# Designing a minibinder for a Lactiplantibacillus phage protein

Target, a phage protein from Lactiplantibacillus: MSDVIKLEVPSDSMTFEIGDKSYTVSFADKSFAVFTDQYNDIKMAEVKLQQELHHRSVELTDKEAQLEKDMINEPMTALDHKKQILQRRYLRMYDDIQNKYKLEAKERFYQLLDGMFGKNAGKELYHTCNDSMVVFAKVVAQIMINVEQHTDISDYRDKYLQSITELRKNEQ

Starting binder: MKFPPFFNFFKAEEIKEKFKRDGGDSDDGIRAEIDLLRLLFEAFNDGSEEAEKKLERALRYFLDR

Co-folded model of the target and the binder:
Amino acid sequence: MSDVIKLEVPSDSMTFEIGDKSYTVSFADKSFAVFTDQYNDIKMAEVKLQQELHHRSVELTDKEAQLEKDMINEPMTALDHKKQILQRRYLRMYDDIQNKYKLEAKERFYQLLDGMFGKNAGKELYHTCNDSMVVFAKVVAQIMINVEQHTDISDYRDKYLQSITELRKNEQ
Amino acid sequence: MKFPPFFNFFKAEEIKEKFKRDGGDSDDGIRAEIDLLRLLFEAFNDGSEEAEKKLERALRYFLDR
Repeated sequence: MSDVIKLEVPSDSMTFEIGDKSYTVSFADKSFAVFTDQYNDIKMAEVKLQQELHHRSVELTDKEAQLEKDMINEPMTALDHKKQILQRRYLRMYDDIQNKYKLEAKERFYQLLDGMFGKNAGKELYHTCNDSMVVFAKVVAQIMINVEQHTDISDYRDKYLQSITELRKNEQ
Repeated sequence: MKFPPFFNFFKAEEIKEKFKRDGGDSDDGIRAEIDLLRLLFEAFNDGSEEAEKKLERALRYFLDR
């Protein structure tokens, strides 16, 4: 008199093949919350980098405009020379700001990837990226794009609504 | 956000390396680098379609030729 109903429990993990290795992340609630917070910290650090770079770019523009006003009666070659001194100074400043970000970002990427995939995953993946922060950041971005798409509640709702719509069509 | 994650970082590094390779110490090279970086930093801060189109044209001209 008892009926047994087997329910399939959906798998909630994702496996990436990167280089010649496989890396698996679990979407258990606590693990997901941890690496989501870590990725948010990485995104906030990028926002702060971009705000500082933009601020310095506006500052240079304002200083160039002020030079144009101060030197309205000077030869164009003298004005261009002073502008170039400013421009060289700001290029060095941009480079310093970006290099500081690059060093800090590498450590944050390690923490994220180790939390997702296990101990030393970050360092291992950095080596797979030929010790290049540009390549490493691209790999991290691709991982997180897939992670965010996998967890998108709106996509799940849309698939559910499609299945209901198809059932109603077939009842005619 | 219409750009991939870390886009500003990617493009800033790419711009720096391109102009370093192509003799970026010339006055024209420095001006071009500054102008391109200004567009990059403005496009991210502004986010408008106009700023993004301006950046795309400049990137194609300086990086893809």

All structures and binding effects here are computed predictions, not experimental measurements.

## 1. F10D/E33D

What happens when F10D/E33D puts an aspartate in each helix of the starting binder, the first template?

Prediction: The variant is a much poorer predicted binder, and the template stays. Binder F10 rested against target A137 and K138, and binder E33 against target L91. The variant cannot be placed reliably on the target, so its contacts are unknown. Short, charged side chains may cover these partly nonpolar surfaces badly, but neither edit is tested alone.

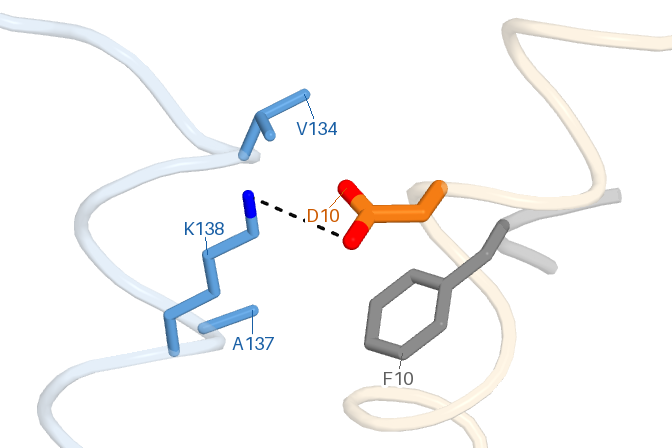
F10D near target V134, A137 and K138, with the old side chain gray, the new one orange and target residues blue. These views use one predicted model apiece and draw its polar contacts as dashes; some don't hold up in repeat predictions, and the text doesn't count them.

## 2. N8Y

How does N8Y, early in the binder's first helix, affect the design?

Prediction: It gives a better predicted binder, which becomes the template. Like the asparagine, Y8 lies against target Q50, and its larger ring probably covers more surface. Nearby, binder F9 gains packing and a backbone hydrogen bond with target E46, although binder P5 loses touch with target A141 and I145.

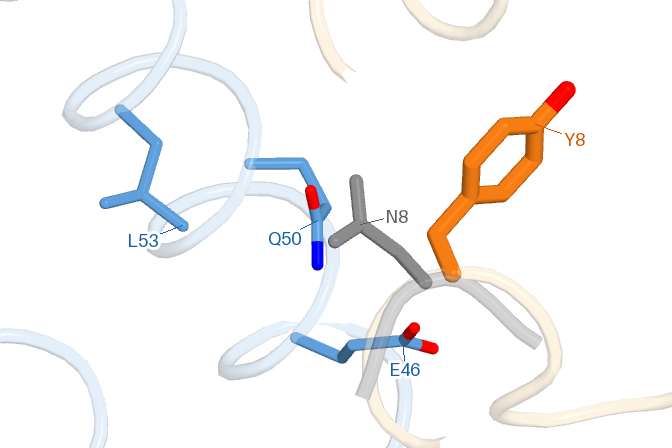
N8Y beside target E46, Q50 and L53.

## 3. F10I/D27P/E33R

What comes of F10I/D27P/E33R, which alters both helices?

Prediction: This is a better predicted binder, and all three edits carry forward. Binder I10 keeps the ring's contacts with target A137 and K138 but not V134. Binder P27 still meets target Q84, giving up the aspartate's hydrogen bond there and its salt bridge to target R88. Binder R33 stays against target L91 and adds a salt bridge to target D95. Replacing an acid with a base near D95 plausibly helps, though the credit cannot be divided.

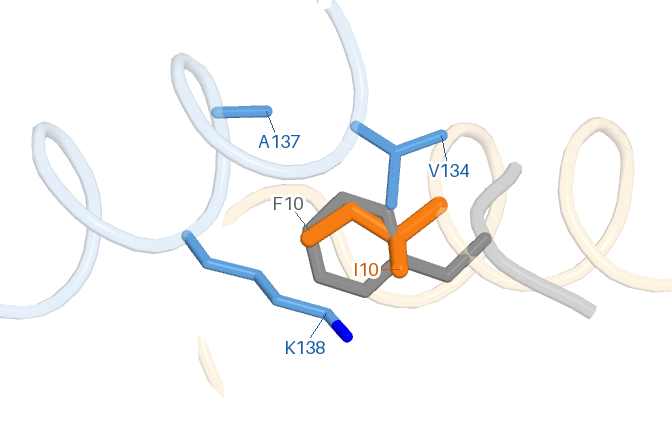
F10I beside target V134, A137 and K138.

## 4. G29A/F41L

How does the second helix respond to G29A/F41L?

Prediction: The result is a poorer predicted binder, so the template is unchanged. Binder position 29 has no lasting target contact with either residue. Binder F41 spanned target L53, S57 and Y94, whereas leucine keeps L53 and turns to target Q50 and H54. Losing the aromatic contact with Y94 is a likely cost, though G29A could also contribute.

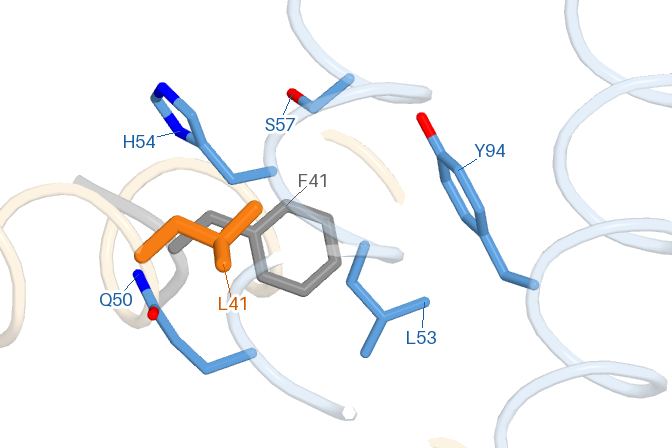
F41L among target Q50, L53, H54, S57 and Y94.

## 5. L37I/N45L

What does L37I/N45L do along the same helix?

Prediction: It makes a poorer predicted binder and is dropped. Binder I37 touches target Y94 as leucine did. Binder L45 keeps the asparagine's contact with target H54 and also reaches target R168, with packing and a backbone hydrogen bond. However, binder F41 loses Y94. Isoleucine branches closer to the backbone and may disturb this packing, but its effect is not separated from that of N45L.

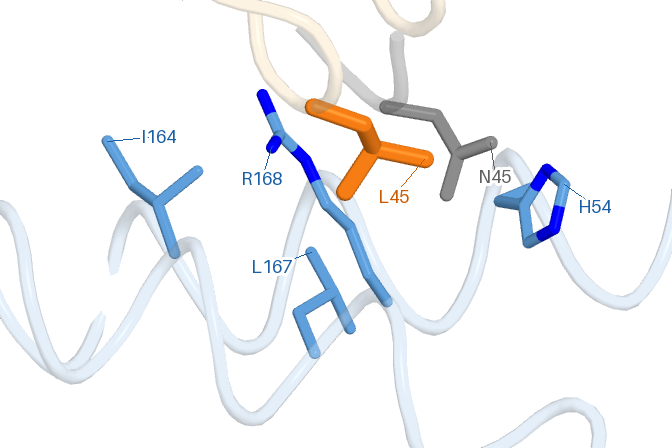
N45L near target H54, I164, L167 and R168.

## 6. E13N/K16Y/R33K

What follows when E13N/K16Y/R33K replaces three charged binder residues?

Prediction: A much poorer predicted binder results, and the template stands. Binder N13 trades the glutamate's salt bridge with target K102 for a hydrogen bond and loses the bond to target Q98. Binder Y16 only grazes the target, where lysine hydrogen-bonded to target N99. Binder K33 keeps target L91 but lacks arginine's salt bridge to target D95. The combined loss of polar pairings probably explains the drop.

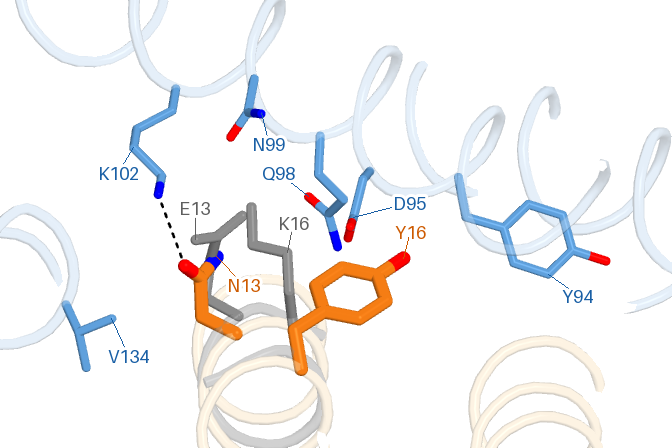
E13N and K16Y near target Y94, D95, Q98, N99, K102 and V134.

## 7. R38N

What is the effect of R38N in the second helix?

Prediction: The variant is a poorer predicted binder and is not kept. Binder R38 formed a salt bridge with target E64, while the shorter, neutral asparagine hydrogen-bonds to target S57 instead. This single edit suggests that the site favors a long, positive side chain able to reach E64.

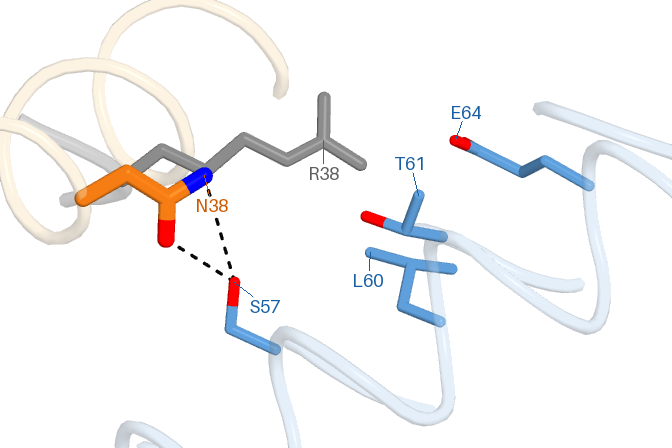
R38N beside target S57, L60, T61 and E64.

## 8. I10F/R38Y

How does the binder fare with two added rings, I10F/R38Y?

Prediction: It is a poorer predicted binder than the template, which remains in place. Binder F10 regains target V134 alongside A137 and K138, but binder Y38 merely brushes target S57 and T61 and makes no salt bridge to E64. That loss echoes R38N and could account for the result, leaving the choice between isoleucine and phenylalanine at binder position 10 unsettled.

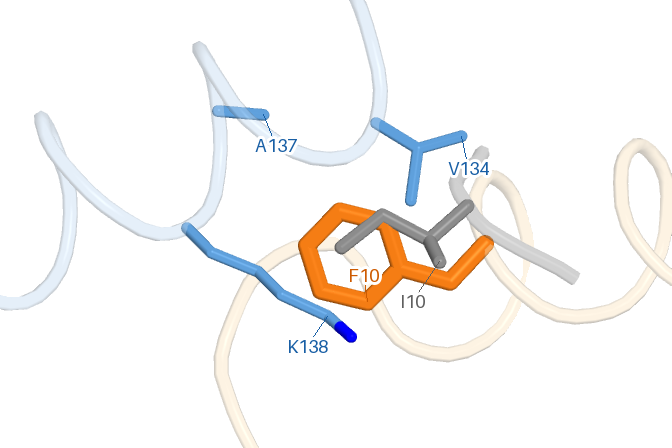
I10F beside target V134, A137 and K138.

## 9. K2R/F41S

What about K2R/F41S, in the opening loop and second helix?

Prediction: The pair yields a poorer predicted binder and is set aside. Neither residue at binder position 2 holds a target contact. Binder S41 hydrogen-bonds to target H54 but abandons the ring's contacts with target L53, S57 and Y94. Binder Y8 also loses target L49 and L53. Serine is probably too small and polar to cover this patch.

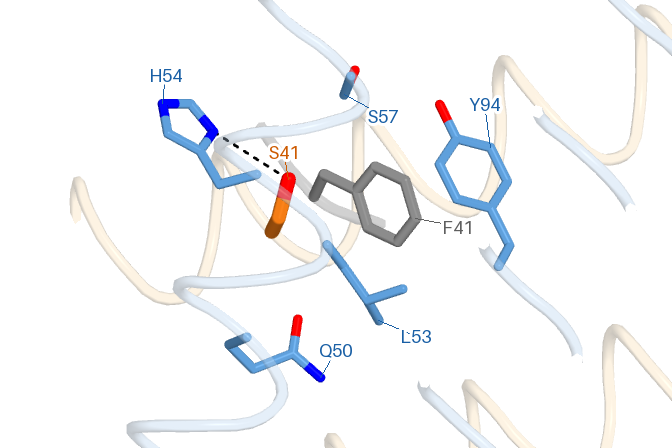
F41S among target Q50, L53, H54, S57 and Y94.

## 10. A12L/I30V

What happens when A12L/I30V enlarges one nonpolar side chain and trims another?

Prediction: The variant is a better predicted binder and takes over as the template. Binder L12 retains alanine's backbone hydrogen bond to target Q98 and now nestles against target L49, L53 and Q98. Binder V30 keeps target R88, exchanging L91 for Q84 and Q87. Binder K16 and K20 lose their contacts with target D95. Leucine's added hydrophobic packing is an appealing explanation, although the edits are only tested together.

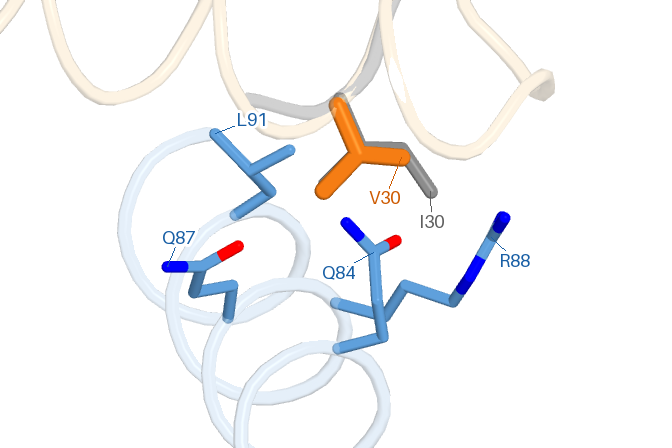
I30V beside target Q84, Q87, R88 and L91.

## 11. F9G

What does F9G change in the first helix?

Prediction: It produces a much poorer predicted binder, so F9 stays. The binder's ring sat against target Y101, K102, M133 and A137, with its backbone hydrogen-bonded to target E46. Glycine scarcely reaches the target, the binder shifts, and its P5 slips off target A141 and I145. F9 appears to be an anchor, and glycine's flexibility may also weaken the helix.

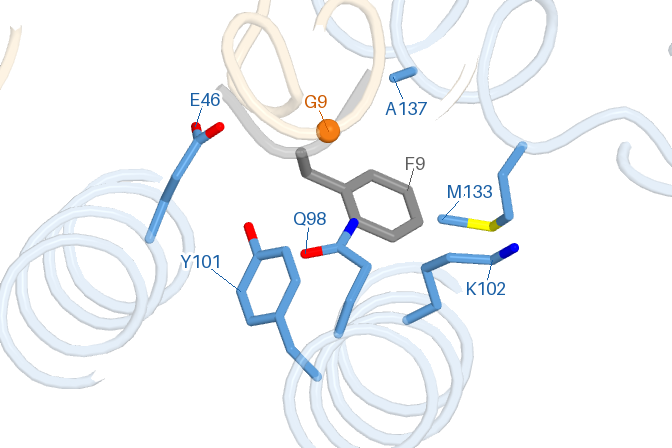
F9G among target E46, Q98, Y101, K102, M133 and A137.

## 12. K16Q

How does K16Q, which removes a positive charge from the first helix, compare?

Prediction: Predicted binding is about the same, and the template keeps its lysine. Binder K16 hydrogen-bonded to target N99 but lay near the like-charged target K102. Glutamine removes that pairing and hydrogen-bonds to target D95 instead. Either the effects offset each other or neither matters much.

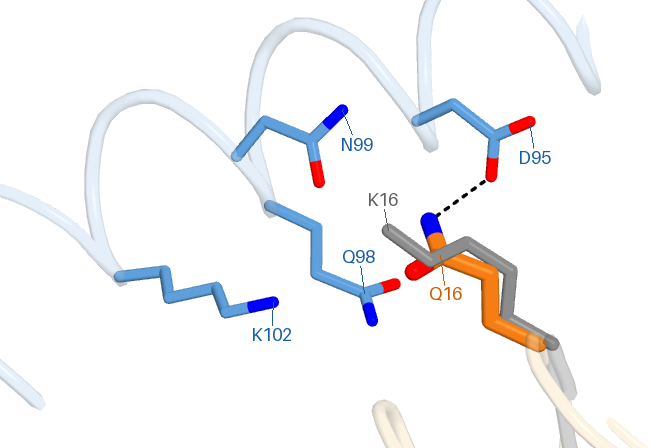
K16Q near target D95, Q98, N99 and K102.

## 13. I34K

What results from I34K in the second helix?

Prediction: This variant is a poorer predicted binder and goes no further. Binder I34 fitted against target L60, Q87 and L91. Lysine keeps L60 and Q87 and gains a salt bridge to target E64, but loses L91. The new ion pair apparently cannot compensate for removing a hydrophobic side chain from between the target's leucines.

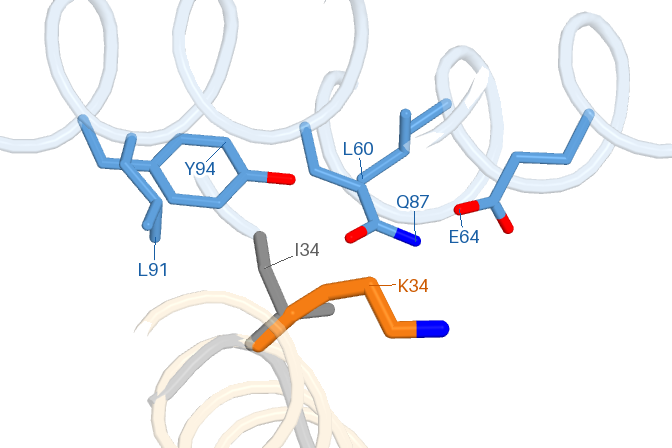
I34K among target L60, E64, Q87, L91 and Y94.

## 14. R31K

What does R31K, a swap of basic residues in the second helix, do?

Prediction: The variant is a comparable predicted binder, and the template is retained. At binder position 31, both arginine and lysine only skim target Q84 and Q87. With the charge preserved and so little contact, there is probably little to gain or lose.

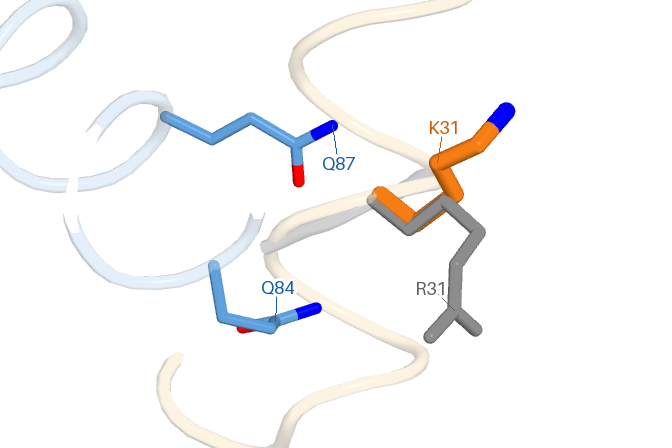
R31K near target Q84 and Q87.

## 15. E14K

How does reversing a charge in the first helix with E14K play out?

Prediction: It leaves predicted binding essentially unchanged and is not adopted. Binder E14 formed a salt bridge with target K138, and lysine puts a like charge there instead. The contacts alone would suggest a penalty, so they do not explain the result. Water may screen this pair enough that it contributes little.

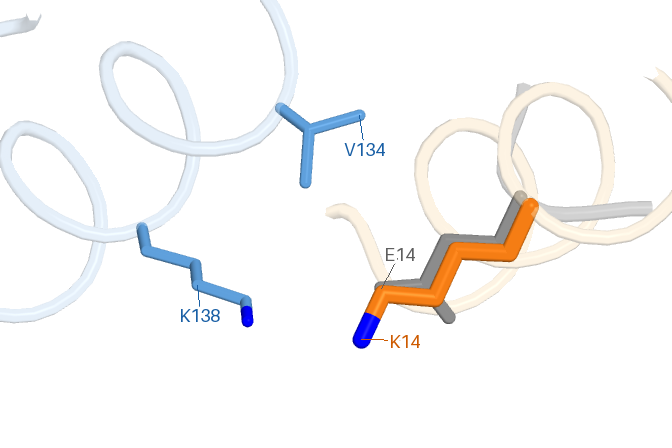
E14K near target V134 and K138.

## 16. E13I/K16Q/F41L

What is the combined effect of E13I/K16Q/F41L?

Prediction: Together they give a poorer predicted binder, and none is kept. Binder I13 still touches target K102 and V134 but loses the salt bridge to K102 and the hydrogen bond to target Q98. Binder Q16 hydrogen-bonds to target D95 and N99. Binder L41 again gives up target S57 and Y94 for Q50 and H54. Since K16Q alone made little difference, the other two edits are the likelier causes.

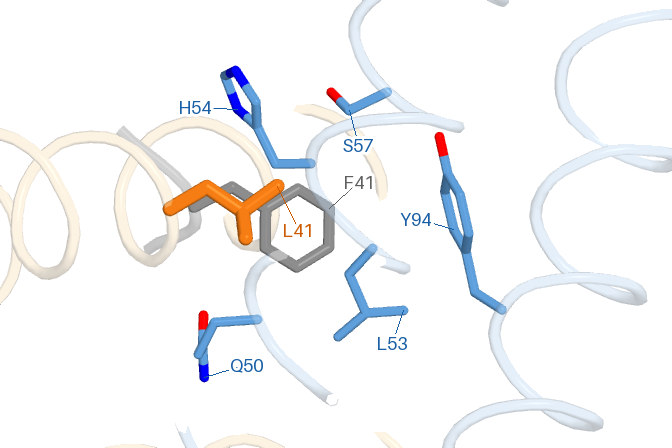
F41L among target Q50, L53, H54, S57 and Y94.

## 17. Y8N

What happens when Y8N restores the starting residue in the current template?

Prediction: The reversal is a poorer predicted binder, so tyrosine remains. In this template, binder Y8 spreads across target E46, L49, Q50 and L53, while asparagine reaches only Q50. Agreement with variant 2 supports the idea that a large ring suits this surface.

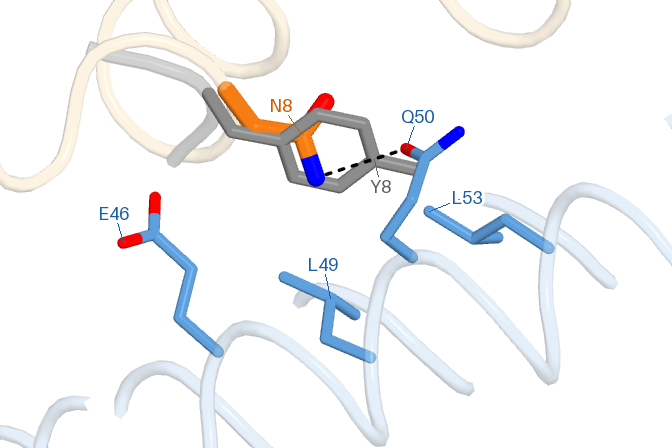
Y8N beside target E46, L49, Q50 and L53.

## 18. F7M/L37M

How does F7M/L37M, with a methionine in each helix, perform?

Prediction: A poorer predicted binder emerges, leaving the template as it is. Binder position 7 hardly touches target E46 before or after, and binder M37 meets target Y94 as leucine did. Binder N45 loses its hydrogen bond to target H54. These small changes do not clearly explain the outcome or show which edit is responsible.

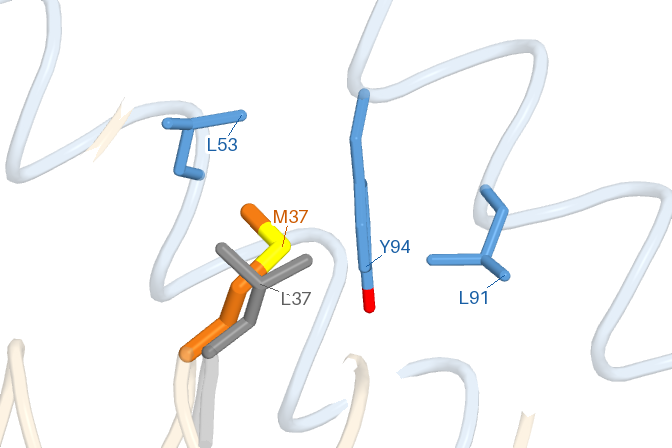
L37M near target L53, L91 and Y94.

## 19. L37V

What does L37V do on its own?

Prediction: It is a poorer predicted binder, and leucine is retained. Binder V37 still touches target Y94, while binder P27 and V30 lose contacts with target Q84. Valine is shorter and less suited to helices. Variants carrying isoleucine or methionine here also fell behind, albeit with other edits, which suggests that leucine's particular shape matters.

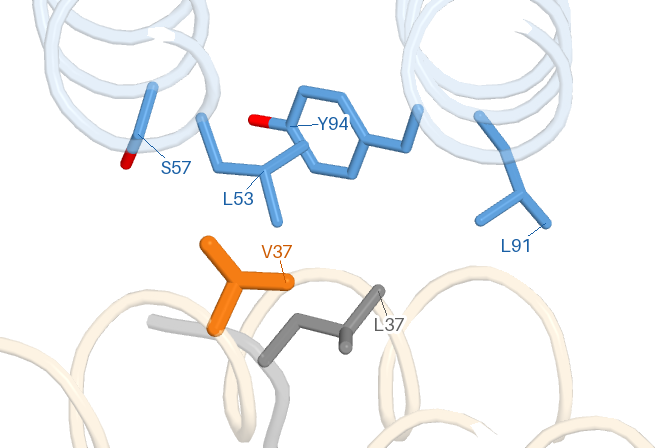
L37V near target L53, S57, L91 and Y94.

## The resulting design

The best design is variant 10, which carries N8Y/F10I/A12L/D27P/I30V/E33R. It is a much better predicted binder than the start, with a confidently modelled interface.

Final binder: MKFPPFFYFIKLEEIKEKFKRDGGDSPDGVRARIDLLRLLFEAFNDGSEEAEKKLERALRYFLDR

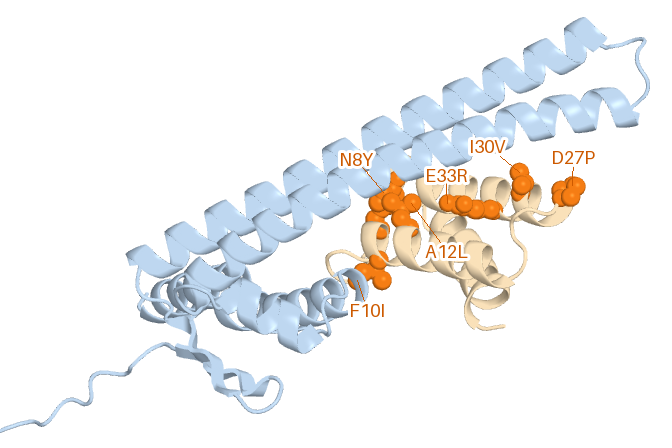
The final complex, with the target pale blue, the binder pale orange and side chains that differ from the start as orange spheres.

## What does this target want from a binder?

The predictions favor large nonpolar side chains along both binder helices. In the first, single edits support F9 against target Y101, K102, M133 and A137, and Y8 across target E46, L49, Q50 and L53. Combined edits suggest leucine at binder position 12, facing target L49 and L53, and a hydrophobic residue at position 10. Binder P5 and F6 extend this surface to target A141, but are never varied.

In the second helix, the predictions favor binder I34 between target L60 and L91, and binder L37 against target Y94. The neighboring binder F41 also appears to need its ring, though it is only changed alongside other edits.

Among charged pairs, binder R38 with target E64 has the most direct support, followed by binder E13 with target K102 and binder R33 with target D95. Binder positions 14, 16 and 31 tolerate the single swaps tried.

The predictions argue against shrinking the aromatic anchors, reshaping binder L37, removing the charge of binder R38, or giving up hydrophobic packing for a new hydrogen bond or salt bridge.